The starting design was a 66-residue minibinder with three helices, and it had no dependable modelled position on its target. That target was a sequence listed as Teneurin-2 (Ten-2) from Salmonella enterica I, possibly a single domain of the protein.

Target sequence: MLQHRYDVQGNRTETQMPDGRTLRYLYYGSGHLQQINLGRDVISEFTRDHLHREVQRSQGRLDTRRMYDRTGRLTRKLTCKGMRGVVPETFIDREYAYSGQDELLKKRHSRQGVTDYFYDTTGRITACRNEAYLDSWQYDAAANLLDRRQGETAQAGAGSVVPFNRITSYRGLHYRYDEYGRVVGKAGP

Starting design: DEELDEFLEIFLEFIADEADPTEQEIIEAIENFVEVYSEFKESGISKEELMEKLYEQIEEFIRENQ

A model of the two together, with the target as the first chain:
């Protein structure tokens, strides 16, 4: 069983590990995590801006930087991998672009390519398009069906917005949340 | 322990690529990883067996935190 210690502000400062080593957590200000150490070794390190938002994180040879626009929206996450004496190389690079209504319009991913996002006039997502897939959502063109479906199963779209299955060929952590969601256009991905 | 530190580096690289974990998720992952590593070191299993078990732990962590 792990044993923990806390400072007067309630931040966890130490964990005693079964192997006899101590995990230490270092904070600044009112509890902003700055370092995680195992014994004498720094294993994770965090840098924040004046708003205490994470702008850099190092974990082993990985250095991830986060960049924000003037309104505080995340525009880029760049992870580089380096070895001592070697110019760091990009490991993964993610860029995000937004509409004037704070809707995500585009994600550029160095491994997964470009994904475009589409919305209806009320701001609900209607499609997500990538080189490998197209996902779409249909919100109540079946609003006329709400009257008929209050007592029926989810397969009938009983009065709720039903997202269609997202089909992806990527090896990332994508999960189907319904293999047989609503059919849209019959020619969907 | 240089062996443990090497394994932690691999683990942290993997979770940074796949999960983009929160600070608390990183802490929990490290605690679990060190616990698993200590248990296997006490059992005397081979390094290859240990690496296999640690990769299984990483996969489970990603599944639970995604």

All structures and binding effects described here were computed, and none was measured. Each candidate carried one or more swaps in the binder and was compared with the working design, the best one up to that point.

The binder with E9R and E35D was predicted to underperform the working design. The swaps reversed a charge in the first helix and shortened an acidic side chain in the second. Neither version had a reliable placement, so no contact could explain the loss.

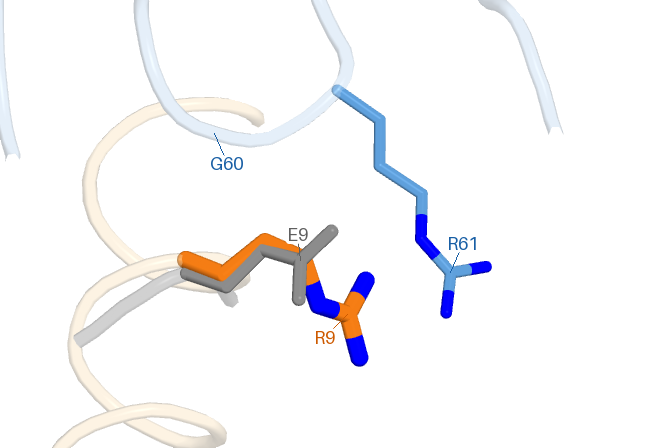
Binder swap E9R near target Gly60 and Arg61, with the old side chain in gray, the new one in orange and the target's residues in blue. Each close-up shows one of several predicted models, with close polar atoms joined by dashes; a bond that most other predictions lack is treated as absent in the text.

According to the structural model, Q66W left binding about the same. A large aromatic ring replaced the polar glutamine at the binder's C-terminus, but the binder still had no settled position, and the swap was not kept.

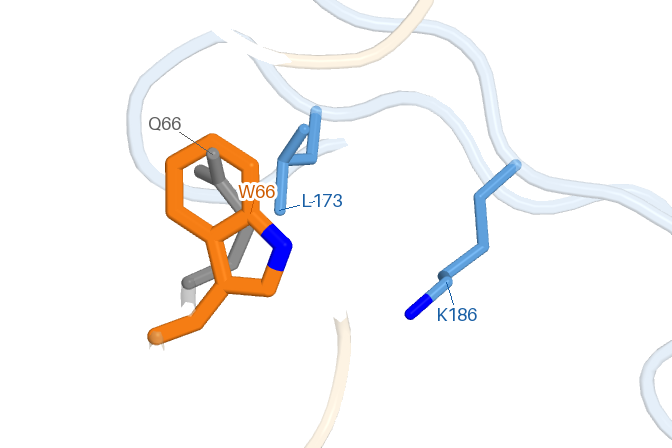
Q66W with target Leu173 and Lys186, the old binder laid onto the new pose.

After L8T and E31R, the binder was expected to hold on more loosely than the working design. The first helix traded a hydrophobic leucine for a small polar residue, and the second traded an acid for a base. With the placement still uncertain, the cause could not be traced.

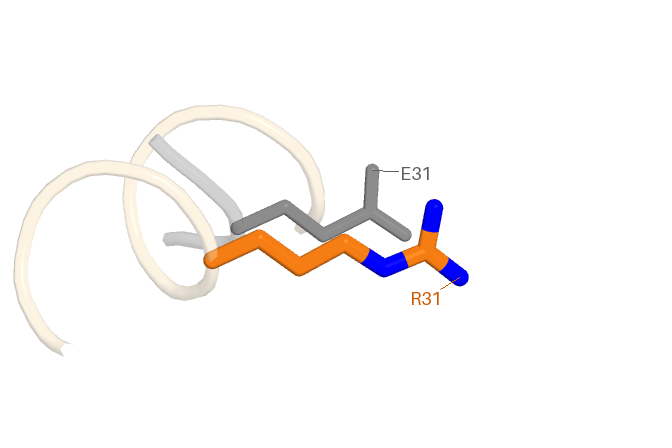
E31R, with the old binder laid onto the new pose and no target residue close enough to be drawn.

The predicted outcome of E13L, E23V and E31P for engagement of the target was a loss. Three acids were removed across the first two helices, and no clear interface emerged. Proline in mid-helix breaks backbone hydrogen bonding, which may have contributed.

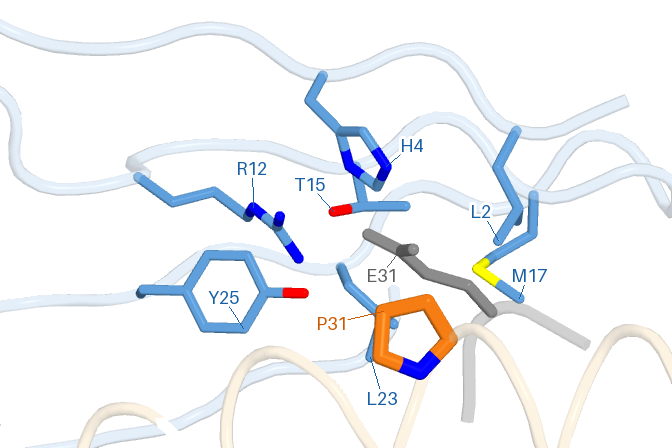
E31P among target residues including Arg12, Thr15 and Tyr25.

The binder with E9S, L12A and E31D probably underperformed the working design in the prediction. All three side chains became smaller, and serine and aspartate favor a helix less than glutamate does. There were no trustworthy contacts to support an explanation.

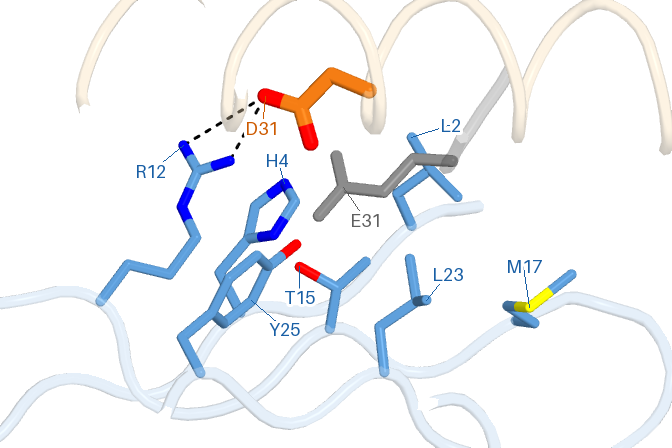
E31D among target residues including His4, Arg12 and Tyr25.

In the structural model, I62F left binding essentially unaffected. The new phenylalanine in the third helix made no lasting contact with the target, which fitted the neutral result. The starting design remained the working design.

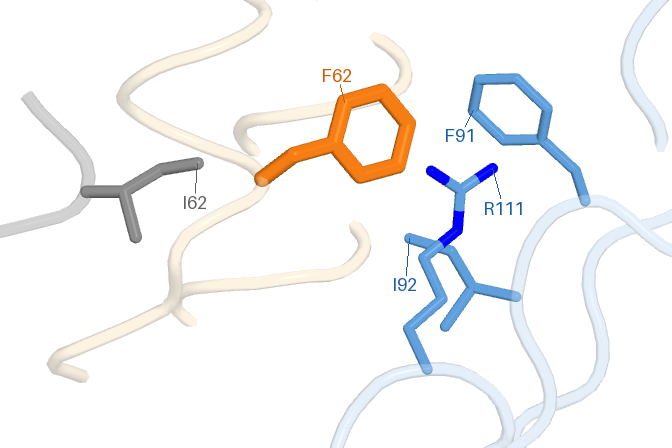
I62F with target Phe91, Ile92 and Arg111, the old binder laid onto the new pose.

After E23P, S38G and Q66N, the binder was predicted to hold on about as tightly as the working design. Pro23, near the start of the second helix, rested against target Leu33, while Gly38 and Asn66 made no consistent contact. The set brought no net gain and was dropped.

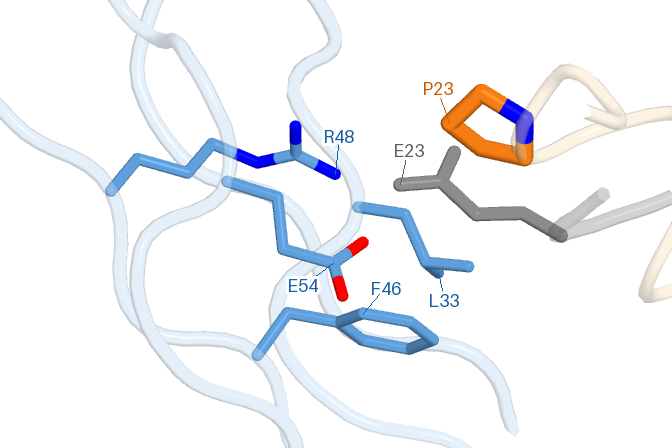
E23P beside target Leu33, Phe46, Arg48 and Glu54.

For E9I, the computed outcome was a loss of engagement. A branched hydrophobic residue replaced an acid in the first helix, and the binder's position stayed unresolved. All three replacements for Glu9 had now appeared in losing or probably losing candidates, but only this one had been tested alone.

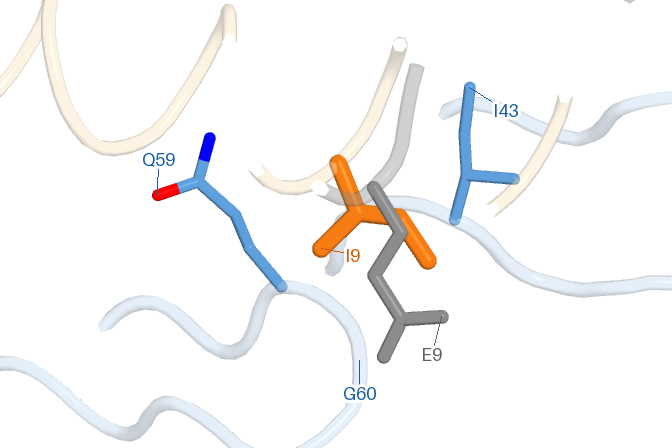
E9I with target Ile43, Gln59 and Gly60, the old binder laid onto the new pose.

The binder with L8I and E31D was predicted to fall short of the working design. Both swaps preserved chemical character while changing shape or reach, in the first and second helices respectively. Without a credible docked position, the loss went unexplained.

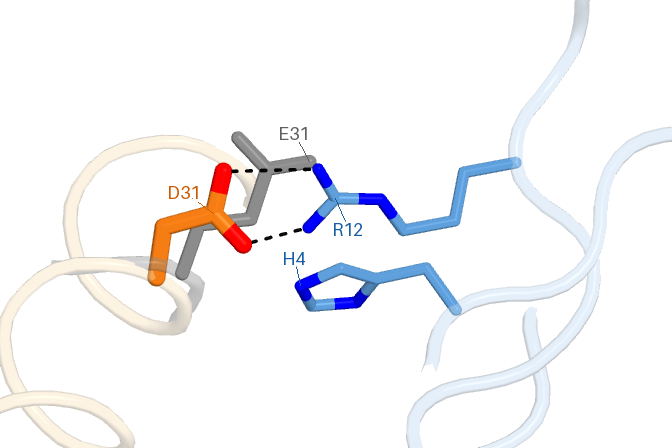
E31D with target His4 and Arg12, the old binder laid onto the new pose.

According to the structural model, E23W decreased binding to the target. It put the bulkiest side chain in place of an acid early in the second helix. No dependable interface formed, so it was unclear whether the added size or the missing charge mattered.

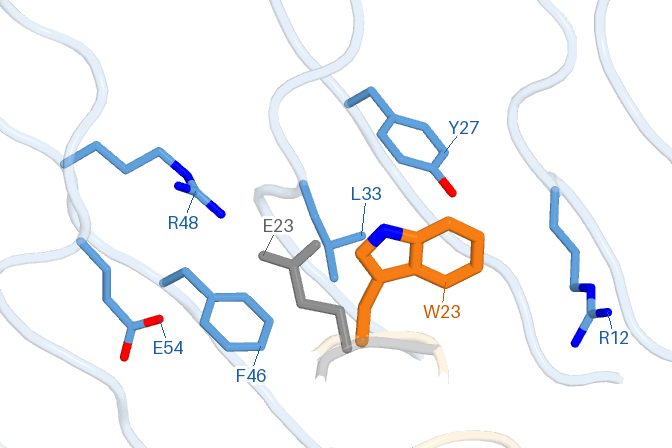
E23W among target residues including Tyr27, Leu33, Phe46 and Arg48.

After E18F, the binder was expected to grip the target more loosely than the working design did. This exchange of an acid for an aromatic ring, late in the first helix, also left the binder without a firm placement or any contacts to interpret.

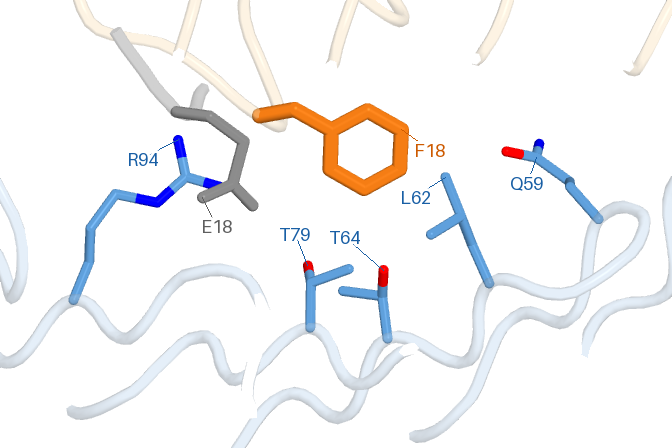
E18F with target residues including Leu62, Thr64 and Arg94, the old binder laid onto the new pose.

The predicted outcome of D17E for engagement of the target was an improvement. The binder now took up a defined position, with Glu17 in the first helix lying against target Ile92. Glutamate keeps the charge of aspartate but has one more methylene and a greater preference for helices, so better reach or a steadier helix may have been responsible. This candidate became the working design.

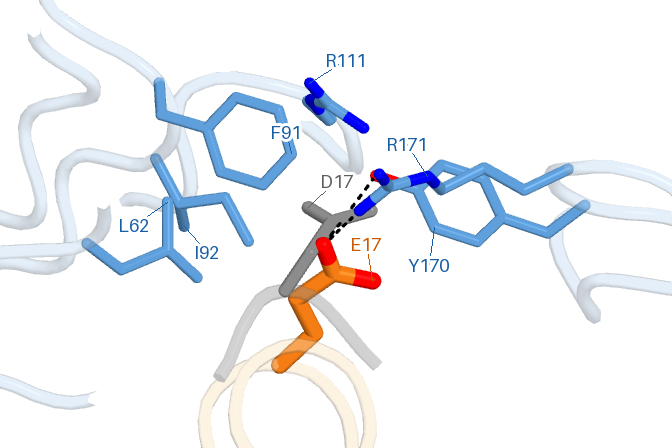
D17E among target residues including Phe91, Ile92 and Arg111.

The binder with E13D, E31I and R63K was predicted to underperform the new working design. Binder Glu13 had leaned on target Leu62 and Lys81 and formed a salt bridge with the lysine. The shorter Asp13 kept the bridge and the Leu62 contact but no longer packed against Lys81. Binder Glu31 had formed a salt bridge with target Arg12 and hydrogen bonds with Thr15 and Tyr25. Ile31 lost all of these, though it gained nonpolar contact with target Met17 and Leu23.

Position 63 was not engaged with either side chain. The binder also shifted, and its Ile27 came away from target Leu33. Losing the polar network at position 31 was a plausible cause, but the swaps were not separated.

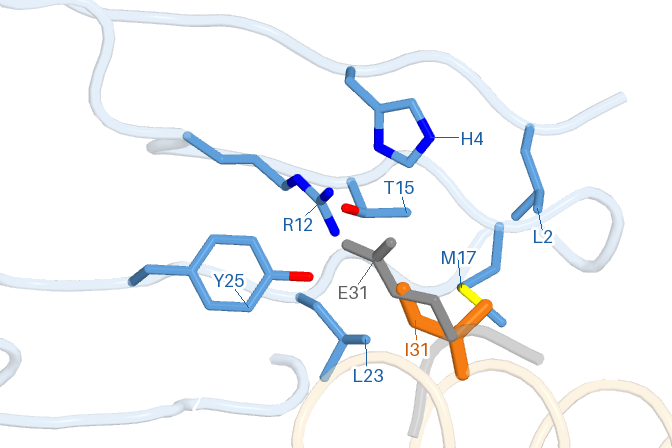
E31I among target residues including Arg12, Thr15, Met17, Leu23 and Tyr25.

According to the structural model, E13Y greatly decreased binding. Glu13 had offered a flexible stem to target Leu62 and a negative charge to Lys81, whereas with tyrosine the whole binder lost its defined position. The neutral, bulky ring could not make that salt bridge and may also have fitted poorly.

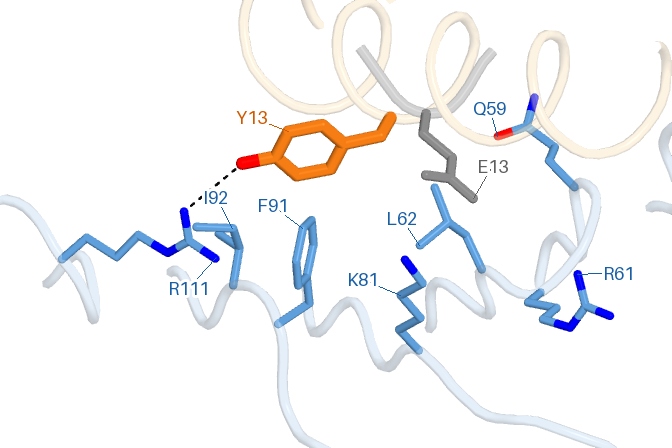
E13Y among target residues including Leu62, Lys81 and Phe91.

After D20Y, E23D and E31F, the binder was predicted to hold on far more loosely than the working design. Binder Asp20, in the loop between the first two helices, had paired with target Arg66 and Lys77. Binder Glu23 had paired with Arg48, and Glu31 with Arg12. The variant had no reliable placement. Turning two of these acids into aromatics probably cost too much charge pairing, although no single swap could be blamed.

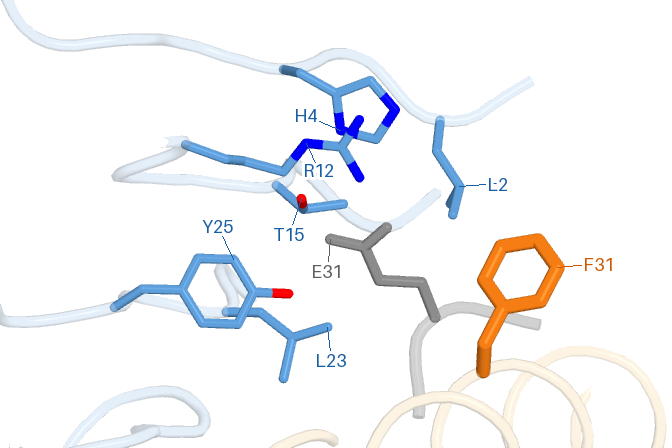
E31F with target residues including Arg12, Thr15 and Tyr25, the variant laid onto the earlier design's pose.

The computed outcome of D5K and E23P for engagement of the target was a large improvement. Binder Asp5, in the first helix, had formed a salt bridge with target Arg21 but sat near the like charge of Asp41. Lys5 paired with Asp41 instead. Binder Glu23 had faced a similar conflict, attracted by target Arg48 but close to Glu54. Pro23 carried no charge, kept the contact with target Leu33 and added Phe46, and proline is usually well tolerated in a helix's first turn.

The binder shifted, bringing its Leu4 against target Met17. Its Leu8 left target Ile43, and its Glu9 and Glu13 lost their salt bridges to Arg61 and Lys81. Relief of two repulsions may have outweighed those losses. E23P had earlier brought no gain with other companions and without D17E, so neither swap earned the credit alone. Both were carried forward.

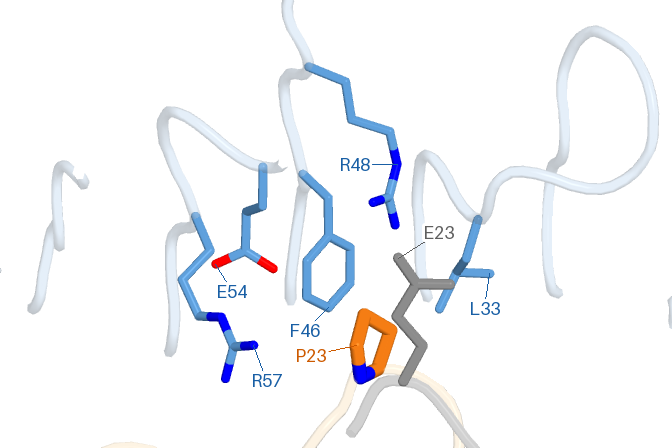
E23P beside target Leu33, Phe46, Arg48, Glu54 and Arg57.

The binder with E17I, V34I and Q66F was predicted to match the working design. Binder Glu17 had been resting on target Phe91, and Ile17 spread across Leu62, Phe91 and Ile92. In the second helix, Ile34 kept the contacts of Val34 with target Met17 and Leu23 but lost Leu2. Gln66 had only grazed target Arg171, and Phe66 found no regular partner. Gains and losses may have cancelled, and the set was not kept.

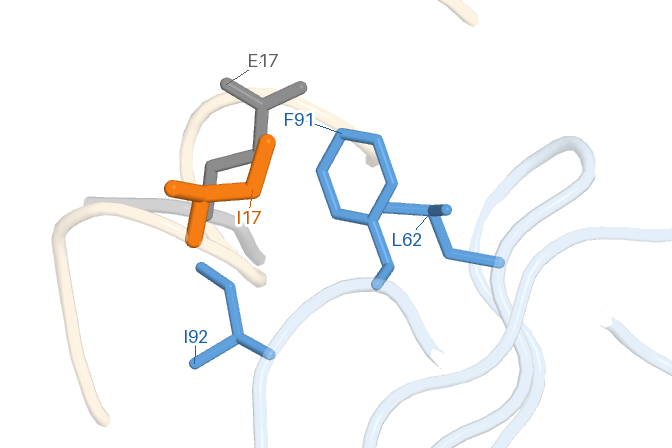
E17I against target Leu62, Phe91 and Ile92.

According to the structural model, A16E, I26L and E35Y together increased binding to the target. Binder Ala16, in the first helix, had simply touched target Gln59. Glu16 formed salt bridges with Arg57 and Lys77, hydrogen bonds with Gln59 and Thr64, and a backbone hydrogen bond with Arg94. In the second helix, Leu26 lay on target Ile36 and Phe46 just as Ile26 had, while position 35 exchanged contact with target Leu2 for Pro18.

As the binder resettled, its Glu13 regained the bridge to target Lys81 and reached Phe91, and its Glu17 met Ile92 again. Its Leu4 left target Met17, and its Leu12 left Ile43. Placing an acid in a basic, polar site seemed the likeliest source of the gain, though A16E was not tested alone. All three swaps were kept.

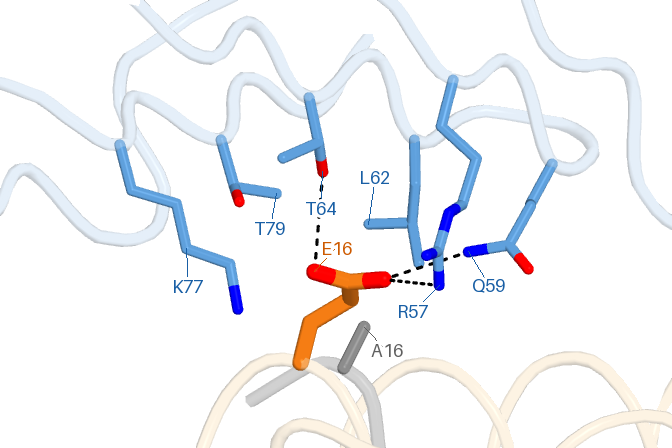
A16E among target residues including Arg57, Gln59, Thr64 and Lys77.

That candidate was the best overall. It carried D5K, A16E, D17E, E23P, I26L and E35Y, had a confidently modelled interface, and was predicted to bind far better than the starting design.

Final design: DEELKEFLEIFLEFIEEEADPTPQELIEAIENFVYVYSEFKESGISKEELMEKLYEQIEEFIRENQ

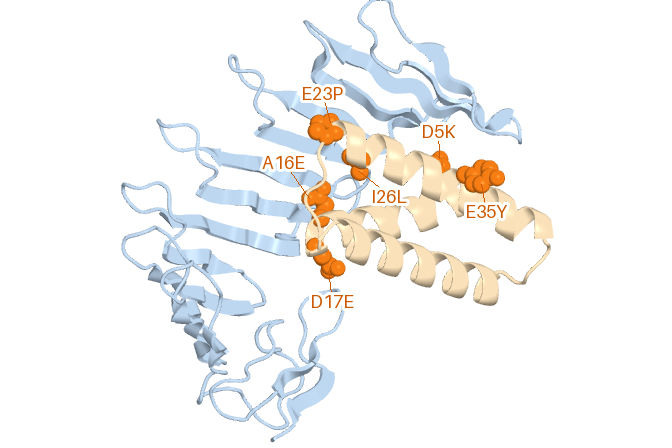
The whole final complex, with the target in pale blue, the binder in pale orange and the side chains that differ from the start as orange spheres.

On this target, the predictions favored a binder that laid two helices across a surface made mostly of strands, with acids facing its basic residues. Binder Glu13 paired with target Lys81, Glu16 with Arg57 and Lys77, Glu17 with Arg111, and Asp20 with Arg66 and Lys77. Position 17 suited glutamate better than aspartate, although isoleucine was tolerated in one combination. Near the N-terminus, binder Asp1 met target Arg21, while a positive Lys5 complemented Asp41.

The second helix called for nonpolar side chains at positions 23, 26, 27, 30 and 34, covering target Met17, Leu23, Tyr25, Leu33, Ile36 and Phe46. Beside that patch, binder Glu31 engaged target Arg12, Thr15 and Tyr25, while Tyr35 rested on Pro18 and Ser38 hydrogen-bonded to Asp19 and Arg21.

The predictions argued against trading acids for bulky aromatics, most clearly at position 13, and more tentatively against acids close to target Asp41 or Glu54. They also favored keeping Glu31, since every candidate that replaced it did worse or probably worse, though always alongside other swaps. Changes at binder positions 62, 63 and 66 made no lasting contact and showed no predicted benefit.